# Side-chain swaps in a minibinder against an oxidoreductase gamma subunit

The target was the gamma subunit of 2-oxoacid:ferredoxin oxidoreductase from Synergistales.

Target sequence: MRYEVIFAGIGGQGVILAGTLLGEAAVRCGLKATQTQAYGVSARGGFTKTDLIVSDEEILYPYSLNPNLIIALAEEAFMRYIDVNGDACKVIYDSGLIDVKSIGFSLDKRFVGVPITNIAVELGSPRSVNILSLGIAASFIKDISFDALRETLSETFSANALEKNIEALSKGIELGRSML

Starting binder sequence: SDKNFKIFDAEEFFEYVKELKDKKKVKELIDSIEKANLKYLSEDDKQQIEIFRKNKDVLLEKVK

Predicted starting complex, target first:
């Protein structure tokens, strides 16, 4: 098996952490993982993304050349992937923050709007957008268990934050399963 | 753990590739980069690929 995910957004959205947690959970399940990190350094270059590849075989090149999934959490990130040509690539975007109508672009079925930020706010955890996104991504990777994801969160978050992040993770998995 | 999960920025990945001793792995990596479809890459990612492309001959010379 091999699965390639891009988490993309802007600084402060925790996209790097989402990738790291997915990779750590994959390793708990006996898989191999690689992660790359690209940082935005200014308001104009505030773009941030991480490439996460999971496989049961050795991963030689850690940048995603043929992503199965892209999660775009900001308009700047979304606009970088609007012209994807791969039939196998799904693009999930935060429809609560990204108004595709105002962009004037007609999206095909590879693009799926999910109001990720709105859902995180409704859960009482607006800072858990990245963990909700992690749950969505993990739902497409059958070899990664919920228990591995939960254990990974428990090592990362304090007791004060853990319960809300587990709730966001569970909601993300539910949302991703509804897309299958 | 570290064997099964590798994390890179562009500079760390370039240094990792420089330390590879397996000529077959280095050749496979360079072939993948040469054949890469760049449509999914950001401008920053494309710059990282160009760093590798500029250094590929040096990397091949170091592998026995």
């Amino acid at each position: 098996m091999r699965y390639e995910v891009i988490f993309a957004g802007i600084g402060g959205q925790g996209v790097i952490l989402a990738g790291t947690l997915l990779g750590e959970a994959a390793v708990r399940c006996g898989l191999k993982a690689t992660q790359t990190q690209a940082y935005g350094v200014s308001a104009r270059g505030g773009f941030t993304k991480t490439d996460l590849i999971v496989s049961d075989e050795e991963i030689l090149y850690p940048y995603s050349l043929n992503p199965n999934l892209i999660i775009a959490l900001a308009e700047e990130a979304f606009m970088r992937y609007i012209d994807v040509n791969g039939d196998a690539c799904k693009v999930i975007y935060d429809s609560g923050l990204i108004d595709v109508k105002s962009i004037g672009f007609s999206l095909d079925k590879r693009f799926v709007g999910v109001p990720i930020t709105n859902i995180a706010v409704e859960l009482g955890s607006p800072r858990s957008v990245n963990i909700l996104s992690l749950g969505i991504a993990a739902s497409f990777i059958k070899d990664i268990s919920f228990d591995a994801l939960r254990e990974t969160l428990s090592e990362t978050f304090s007791a004060n934050a853990l319960e809300k992040n587990i709730e966001a993770l569970s909601k993300g998995i539910e949302l991703g399963r509804s897309m299958l | 753990s570290d064997k099964n999960f590798k994390i890179f920025d562009a500079e760390e990945f370039f240094e990792y590739v420089k330390e590879l001793k397996d000529k077959k792995k280095v050749k496979e990596l360079i072939d993948s980069i040469e054949k890469a479809n760049l449509k999914y890459l950001s401008e920053d990612d494309k710059q990282q690929i160009e760093i590798f492309r500029k250094n590929k001959d040096v990397l091949l010379e170091k592998v026995k």

Nothing was measured at the bench; every structure and every effect on binding is a model's prediction.

## Mutant 1

With Phe13→Met, the predicted interface was likely worse than that of the starting design. Phe13, in the binder's first helix, had rested against target Tyr61 and Pro62. A flexible methionine may have fitted those rings less well, but the mutant could not be placed reliably.

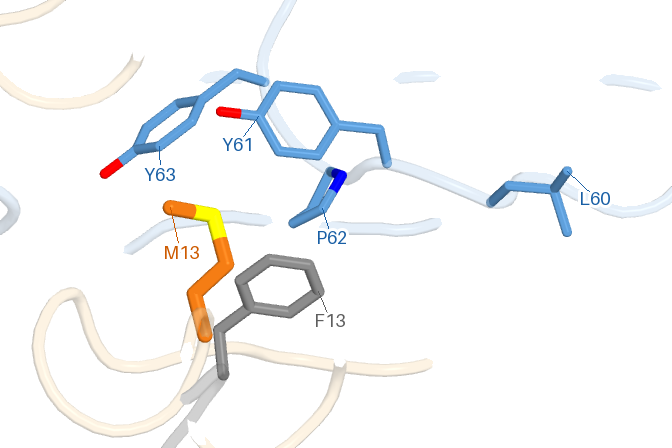
Phe13→Met, with the old side chain gray, the new one orange, and target Leu60, Tyr61, Pro62 and Tyr63 blue. Dashes in these pictures mark polar contacts in a single prediction; the text counts only contacts that most of the models share.

## Mutant 2

For this binder, Phe13→Val, Leu29→Glu and Leu41→Arg together were predicted to hinder binding. The original side chains had covered target Tyr61, Pro62 and Leu65. No convincing complex emerged, though putting charges where two leucines had met nonpolar surface was a plausible cause.

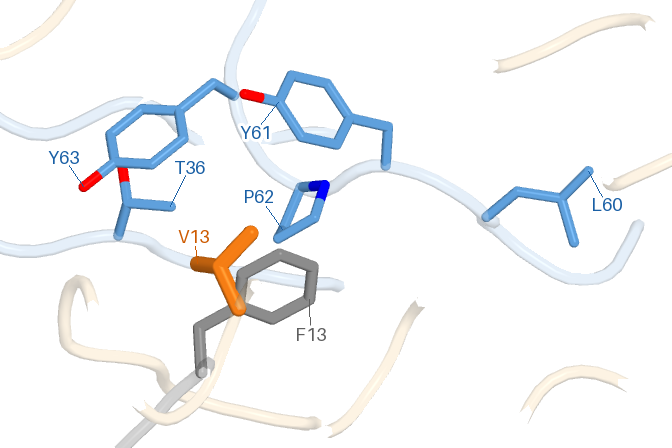
Phe13→Val beside target Tyr61, Pro62 and Tyr63.

## Mutant 3

The Phe5→His swap hurt modelled binding. From the binder's strand, Phe5 had reached between a target helix (Thr20, Gly23, Glu24, Val27) and the neighbouring sheet (Ala33, Thr34, Gln35, Leu52). The mutant's placement was uncertain, but histidine was probably too polar for that pocket.

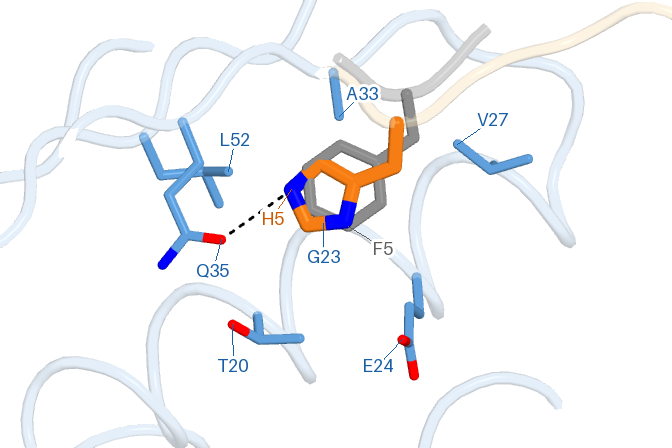
Phe5→His among target Gly23, Val27, Ala33 and Leu52.

## Mutant 4

In the mutant carrying Asn4→Lys, Phe8→Tyr and Ser42→Asp, predicted recognition of the target was far poorer than in the starting design. Binder Asn4 and Phe8 had made backbone hydrogen bonds along the target strand from Ala33 to Gln37, while Ser42 only grazed target Arg80. Without a trustworthy structure, no single swap could be blamed.

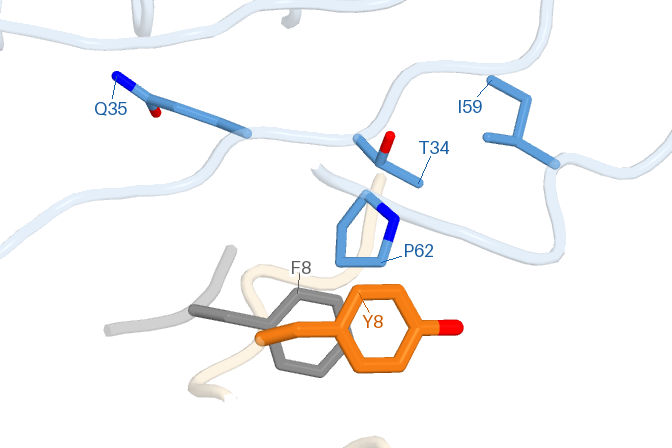
Phe8→Tyr near target Thr34, Gln35, Ile59 and Pro62.

## Mutant 5

With Phe5→Ser, Asp9→Glu and Lys25→Phe, the binder was expected to hold the target far less avidly. It found no dependable position. Serine would leave the Phe5 pocket largely empty, and phenylalanine could not keep the salt bridge from Lys25 to target Glu58, so both may have contributed.

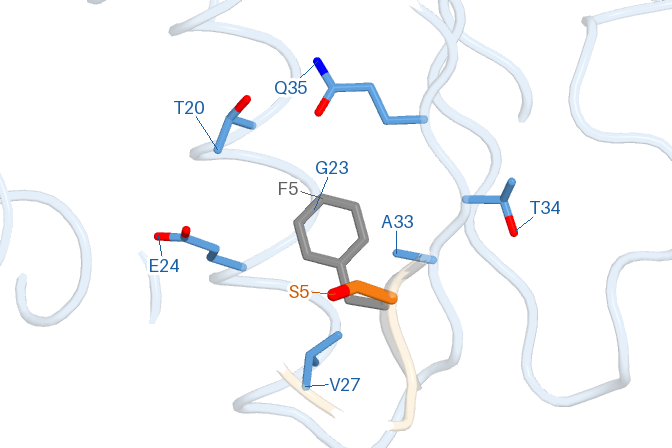
Phe5→Ser among target Thr20, Gly23, Val27 and Ala33.

## Mutant 6

Combining Phe13→Trp, Ile33→Glu, Tyr40→Thr and Asp45→Ser seemingly lowered the computed affinity. The new contacts were too uncertain to read. Possible costs included a charge where Ile33 had met target Tyr61, and loss of the salt bridge from Asp45 to target Lys49.

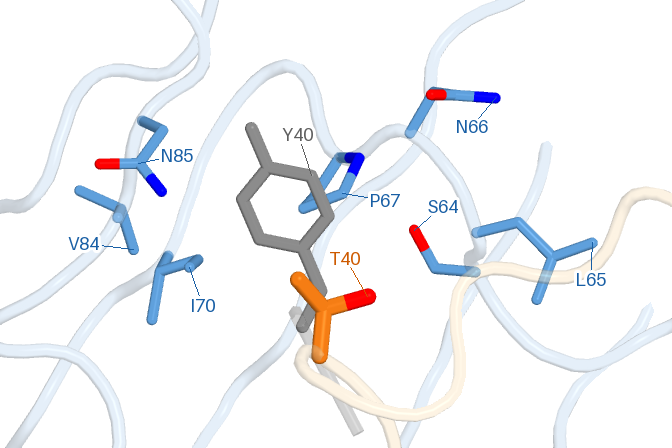
Tyr40→Thr, laid onto the earlier design's pose, near target Leu65, Val84 and Asn85.

## Mutant 7

For Phe13→Val alone, the predicted interface was about as good as that of the starting design, which remained the current lead. Valine still met target Tyr61 and Pro62 and also reached Tyr63. An aromatic ring thus seemed unnecessary here, which pointed suspicion in mutant 2 toward the two charged swaps.

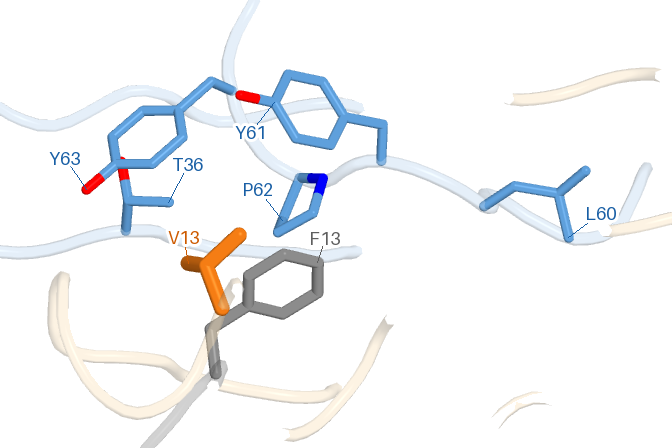
Phe13→Val with target Thr36, Tyr61, Pro62 and Tyr63.

## Mutant 8

For this binder, Tyr40→Arg was predicted to help binding greatly, and the mutant became the current lead. The tyrosine, in a binder loop, had lain against target Val84 and Gly86, whereas arginine lay against Asn85. A flexible, charged side chain may have suited this partly polar target loop, although so modest a change in contacts hardly explained so large a gain.

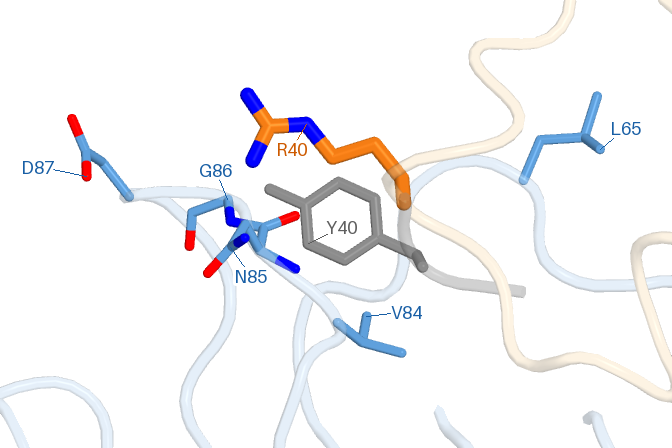
Tyr40→Arg, with the old binder laid onto the new pose, near target Val84, Asn85, Gly86 and Asp87.

## Mutant 9

The Leu29→Ile swap was neutral for modelled binding and was not kept. In the binder's second helix, leucine had touched target Leu60 and Tyr61. Isoleucine retained only Leu60, but binder Glu28 now leaned on that residue too, perhaps offsetting the loss.

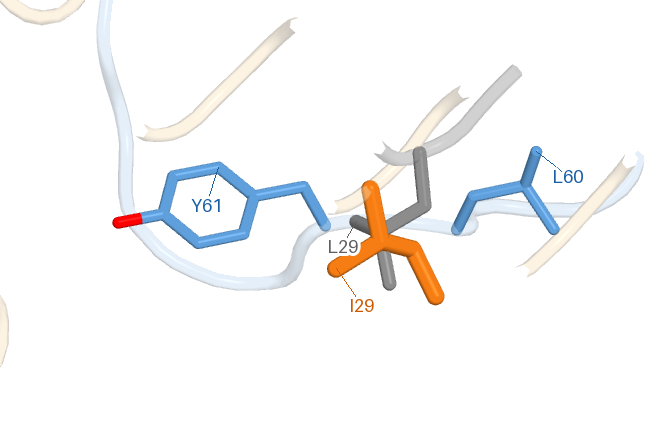
Leu29→Ile beside target Leu60 and Tyr61.

## Mutant 10

In the mutant with Lys6→Asn, Ser42→Asp, Asp45→Tyr and Gln48→Ile, predicted recognition was far poorer than in the current lead. Binder Ser42 had touched target Tyr81, and Asp45 and Gln48 in the third helix had engaged target Lys49 and Tyr63. Losing the salt bridge to Lys49 was one possible cause, but there was no reliable complex to inspect.

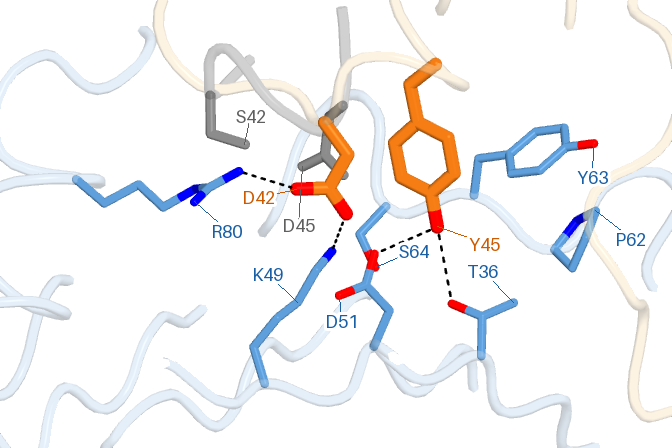
Asp45→Tyr and Ser42→Asp near target Lys49, Asp51, Tyr63 and Arg80.

## Mutant 11

With Leu29→Ile, Ser32→Ala, Ala36→Thr and Phe52→Ile, the binder was expected to bind more avidly, and all four swaps entered the current lead. Ser32 had only brushed target Leu65, whereas alanine sat against target Tyr61. Position 36 traded its contact with Leu65 for a hydrogen bond to that same tyrosine.

Ile29 again touched only target Leu60, position 52 made no lasting contact, and binder Asp44 lost a salt bridge to target Arg80. A better fit around target Tyr61 may have outweighed the losses, but no one swap could take the credit.

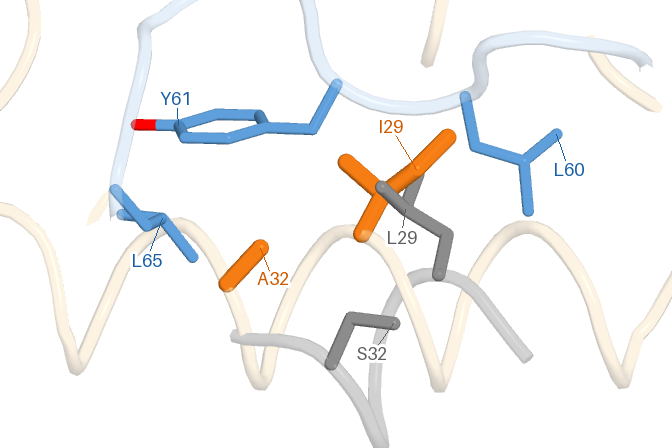
Leu29→Ile and Ser32→Ala with target Leu60, Tyr61 and Leu65.

## Mutant 12

Together, Lys6→Gln, Glu28→Lys and Asp45→Glu seemingly raised the computed affinity, making this mutant the current lead. Position 6 kept its backbone bonds to target Ala33 and Gln35, and position 28 stayed on target Leu60. Asp45 had by then been hydrogen-bonded to target Tyr63; glutamate instead lay against Tyr63 and Ala38 and restored the salt bridge to target Lys49. Its extra reach may have helped, though it was not tested alone.

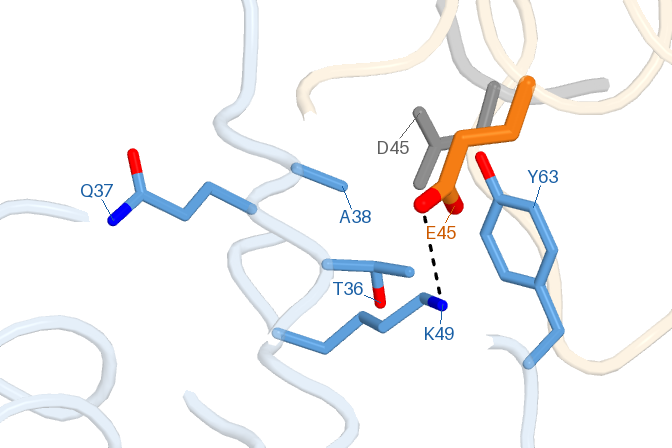
Asp45→Glu near target Ala38, Lys49 and Tyr63.

## Mutant 13

For Phe8→Tyr, Ala32→Phe, Thr36→Ile and Arg40→Gln, the predicted interface was likely far worse than that of the current lead. Tyr8 preserved the strand pairing, and Phe32 and Ile36 both touched target Tyr61 and Leu65. However, the hydrogen bond to Tyr61 disappeared, and Gln40 only skimmed target Asn85, whereas arginine had by then settled against target Tyr81. Added nonpolar contact apparently did not make up for such losses.

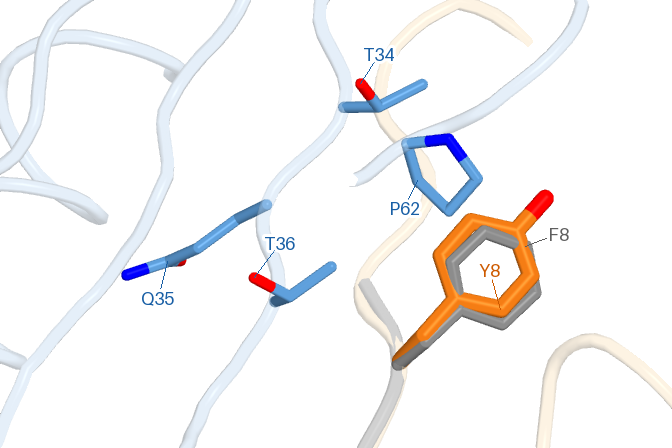
Phe8→Tyr beside target Thr34, Gln35, Thr36 and Pro62.

## Mutant 14

For this binder, Ile33→Ala was predicted to be binding-neutral, so the current lead stood. The shorter side chain nearly lost touch with target Tyr61, while binder Ala10 gained a backbone bond to target Gln37. Either the isoleucine contributed little or small adjustments elsewhere compensated.

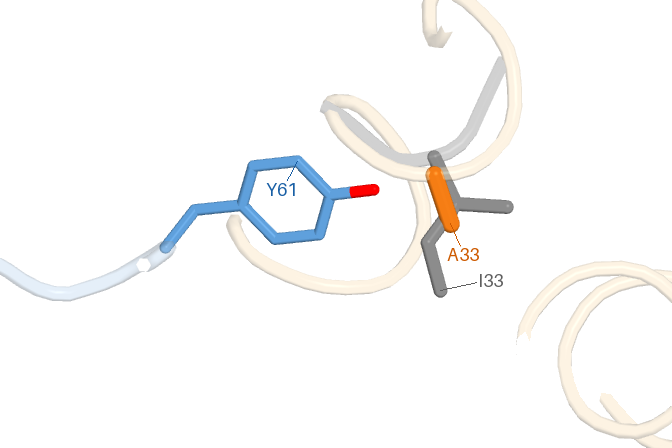
Ile33→Ala beside target Tyr61.

## Mutant 15

The combination of Asp9→Thr, Ile33→Ala and Ile49→Val was neutral for modelled binding and was not carried forward. Position 9 remained at the fringe of target Gln37, and binder Ala33 and Val49 still met target Tyr61 and Tyr63, respectively. Smaller nonpolar side chains seemed adequate against these rings.

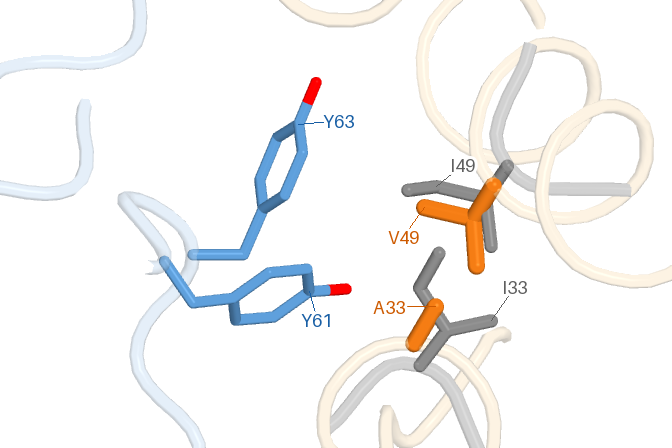
Ile49→Val and Ile33→Ala with target Tyr61 and Tyr63.

## Mutant 16

In the mutant bearing Phe5→Lys, Arg40→Glu, Leu41→Thr and Glu45→Lys, predicted recognition was far poorer than in the current lead. The binder shifted, and Lys5 hydrogen-bonded to the backbone of target Thr20 but left much of the pocket untouched. Glu40 lost target Tyr81, Thr41 lost target Tyr63 and Arg80, and the charge reversal at position 45 removed the salt bridge to target Lys49. Any of these could have mattered.

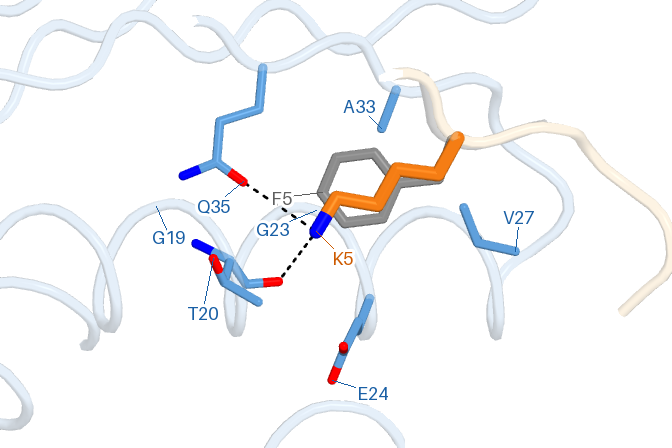
Phe5→Lys among target Thr20, Gly23, Glu24 and Ala33.

## Mutant 17

With Phe5→Arg, Phe13→Trp and Arg40→Val, the binder was expected to bind far less avidly than the current lead. Arg5 hydrogen-bonded to target Gln35 but no longer reached Ala33, Thr34 or Leu52. Trp13 bonded to the backbone of target Leu60 while losing Pro62 and Tyr63, and Val40 stayed on target Tyr81. Binder Phe8 also lost its backbone bond to target Gln37. The new hydrogen bonds seemed a poor exchange for packing and strand pairing.

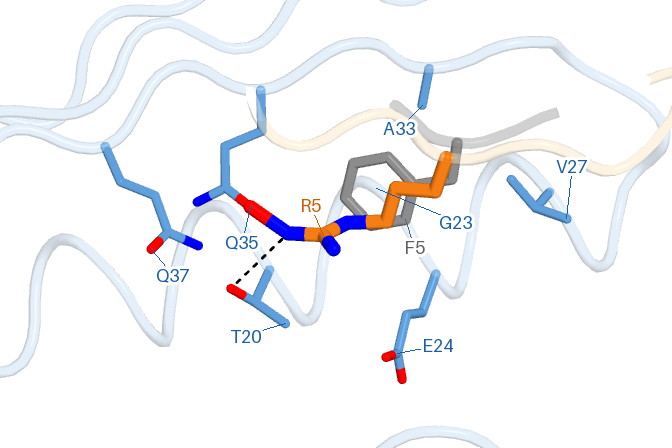
Phe5→Arg among target Gly23, Glu24, Val27 and Gln35.

## The final design

Mutant 12 was the best overall, with predicted binding far better than at the start. It carried Lys6→Gln, Glu28→Lys, Leu29→Ile, Ser32→Ala, Ala36→Thr, Tyr40→Arg, Asp45→Glu and Phe52→Ile, and its interface was modelled with confidence.

Final binder sequence: SDKNFQIFDAEEFFEYVKELKDKKKVKKIIDAIEKTNLKRLSEDEKQQIEIIRKNKDVLLEKVK

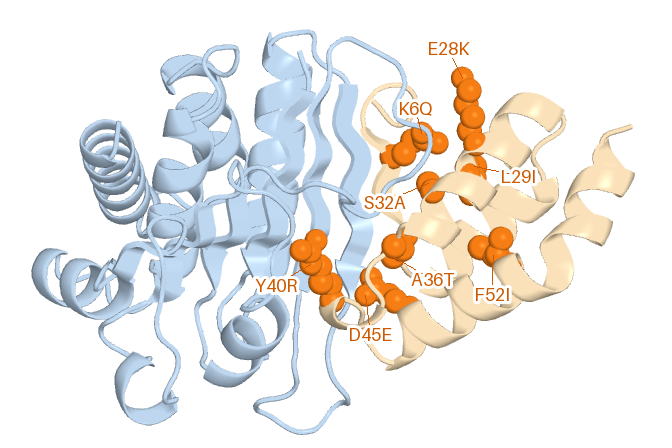
The final complex, with the target pale blue, the binder pale orange, and side chains that differ from the start as orange spheres.

## What this target wants from a binder

The predictions favored a binder whose residues 4 to 8 paired through their backbone with target Ala33 to Gln37, with Phe5 filling the adjacent pocket. They also favored nonpolar side chains at binder positions 13, 29, 32, 33, 41 and 49, against the target loop from Leu60 to Tyr63. These did not all need bulk, since valine at 13 or 49 and alanine at 33 were tolerated, although methionine at 13 was not.

Arginine at binder position 40 gave the clearest predicted gain from a single swap. Thr36, hydrogen-bonded to target Tyr61, and Glu45, paired with target Lys49, were favored only as parts of combinations, and Lys25 kept its salt bridge to target Glu58.

The predictions argued most consistently against polar or charged replacements for Phe5. With less certainty, because the swaps came in groups, they also disfavored tyrosine at binder position 8, tryptophan at 13, charges at 29, 33 or 41, and loss of the acidic side chain at 45.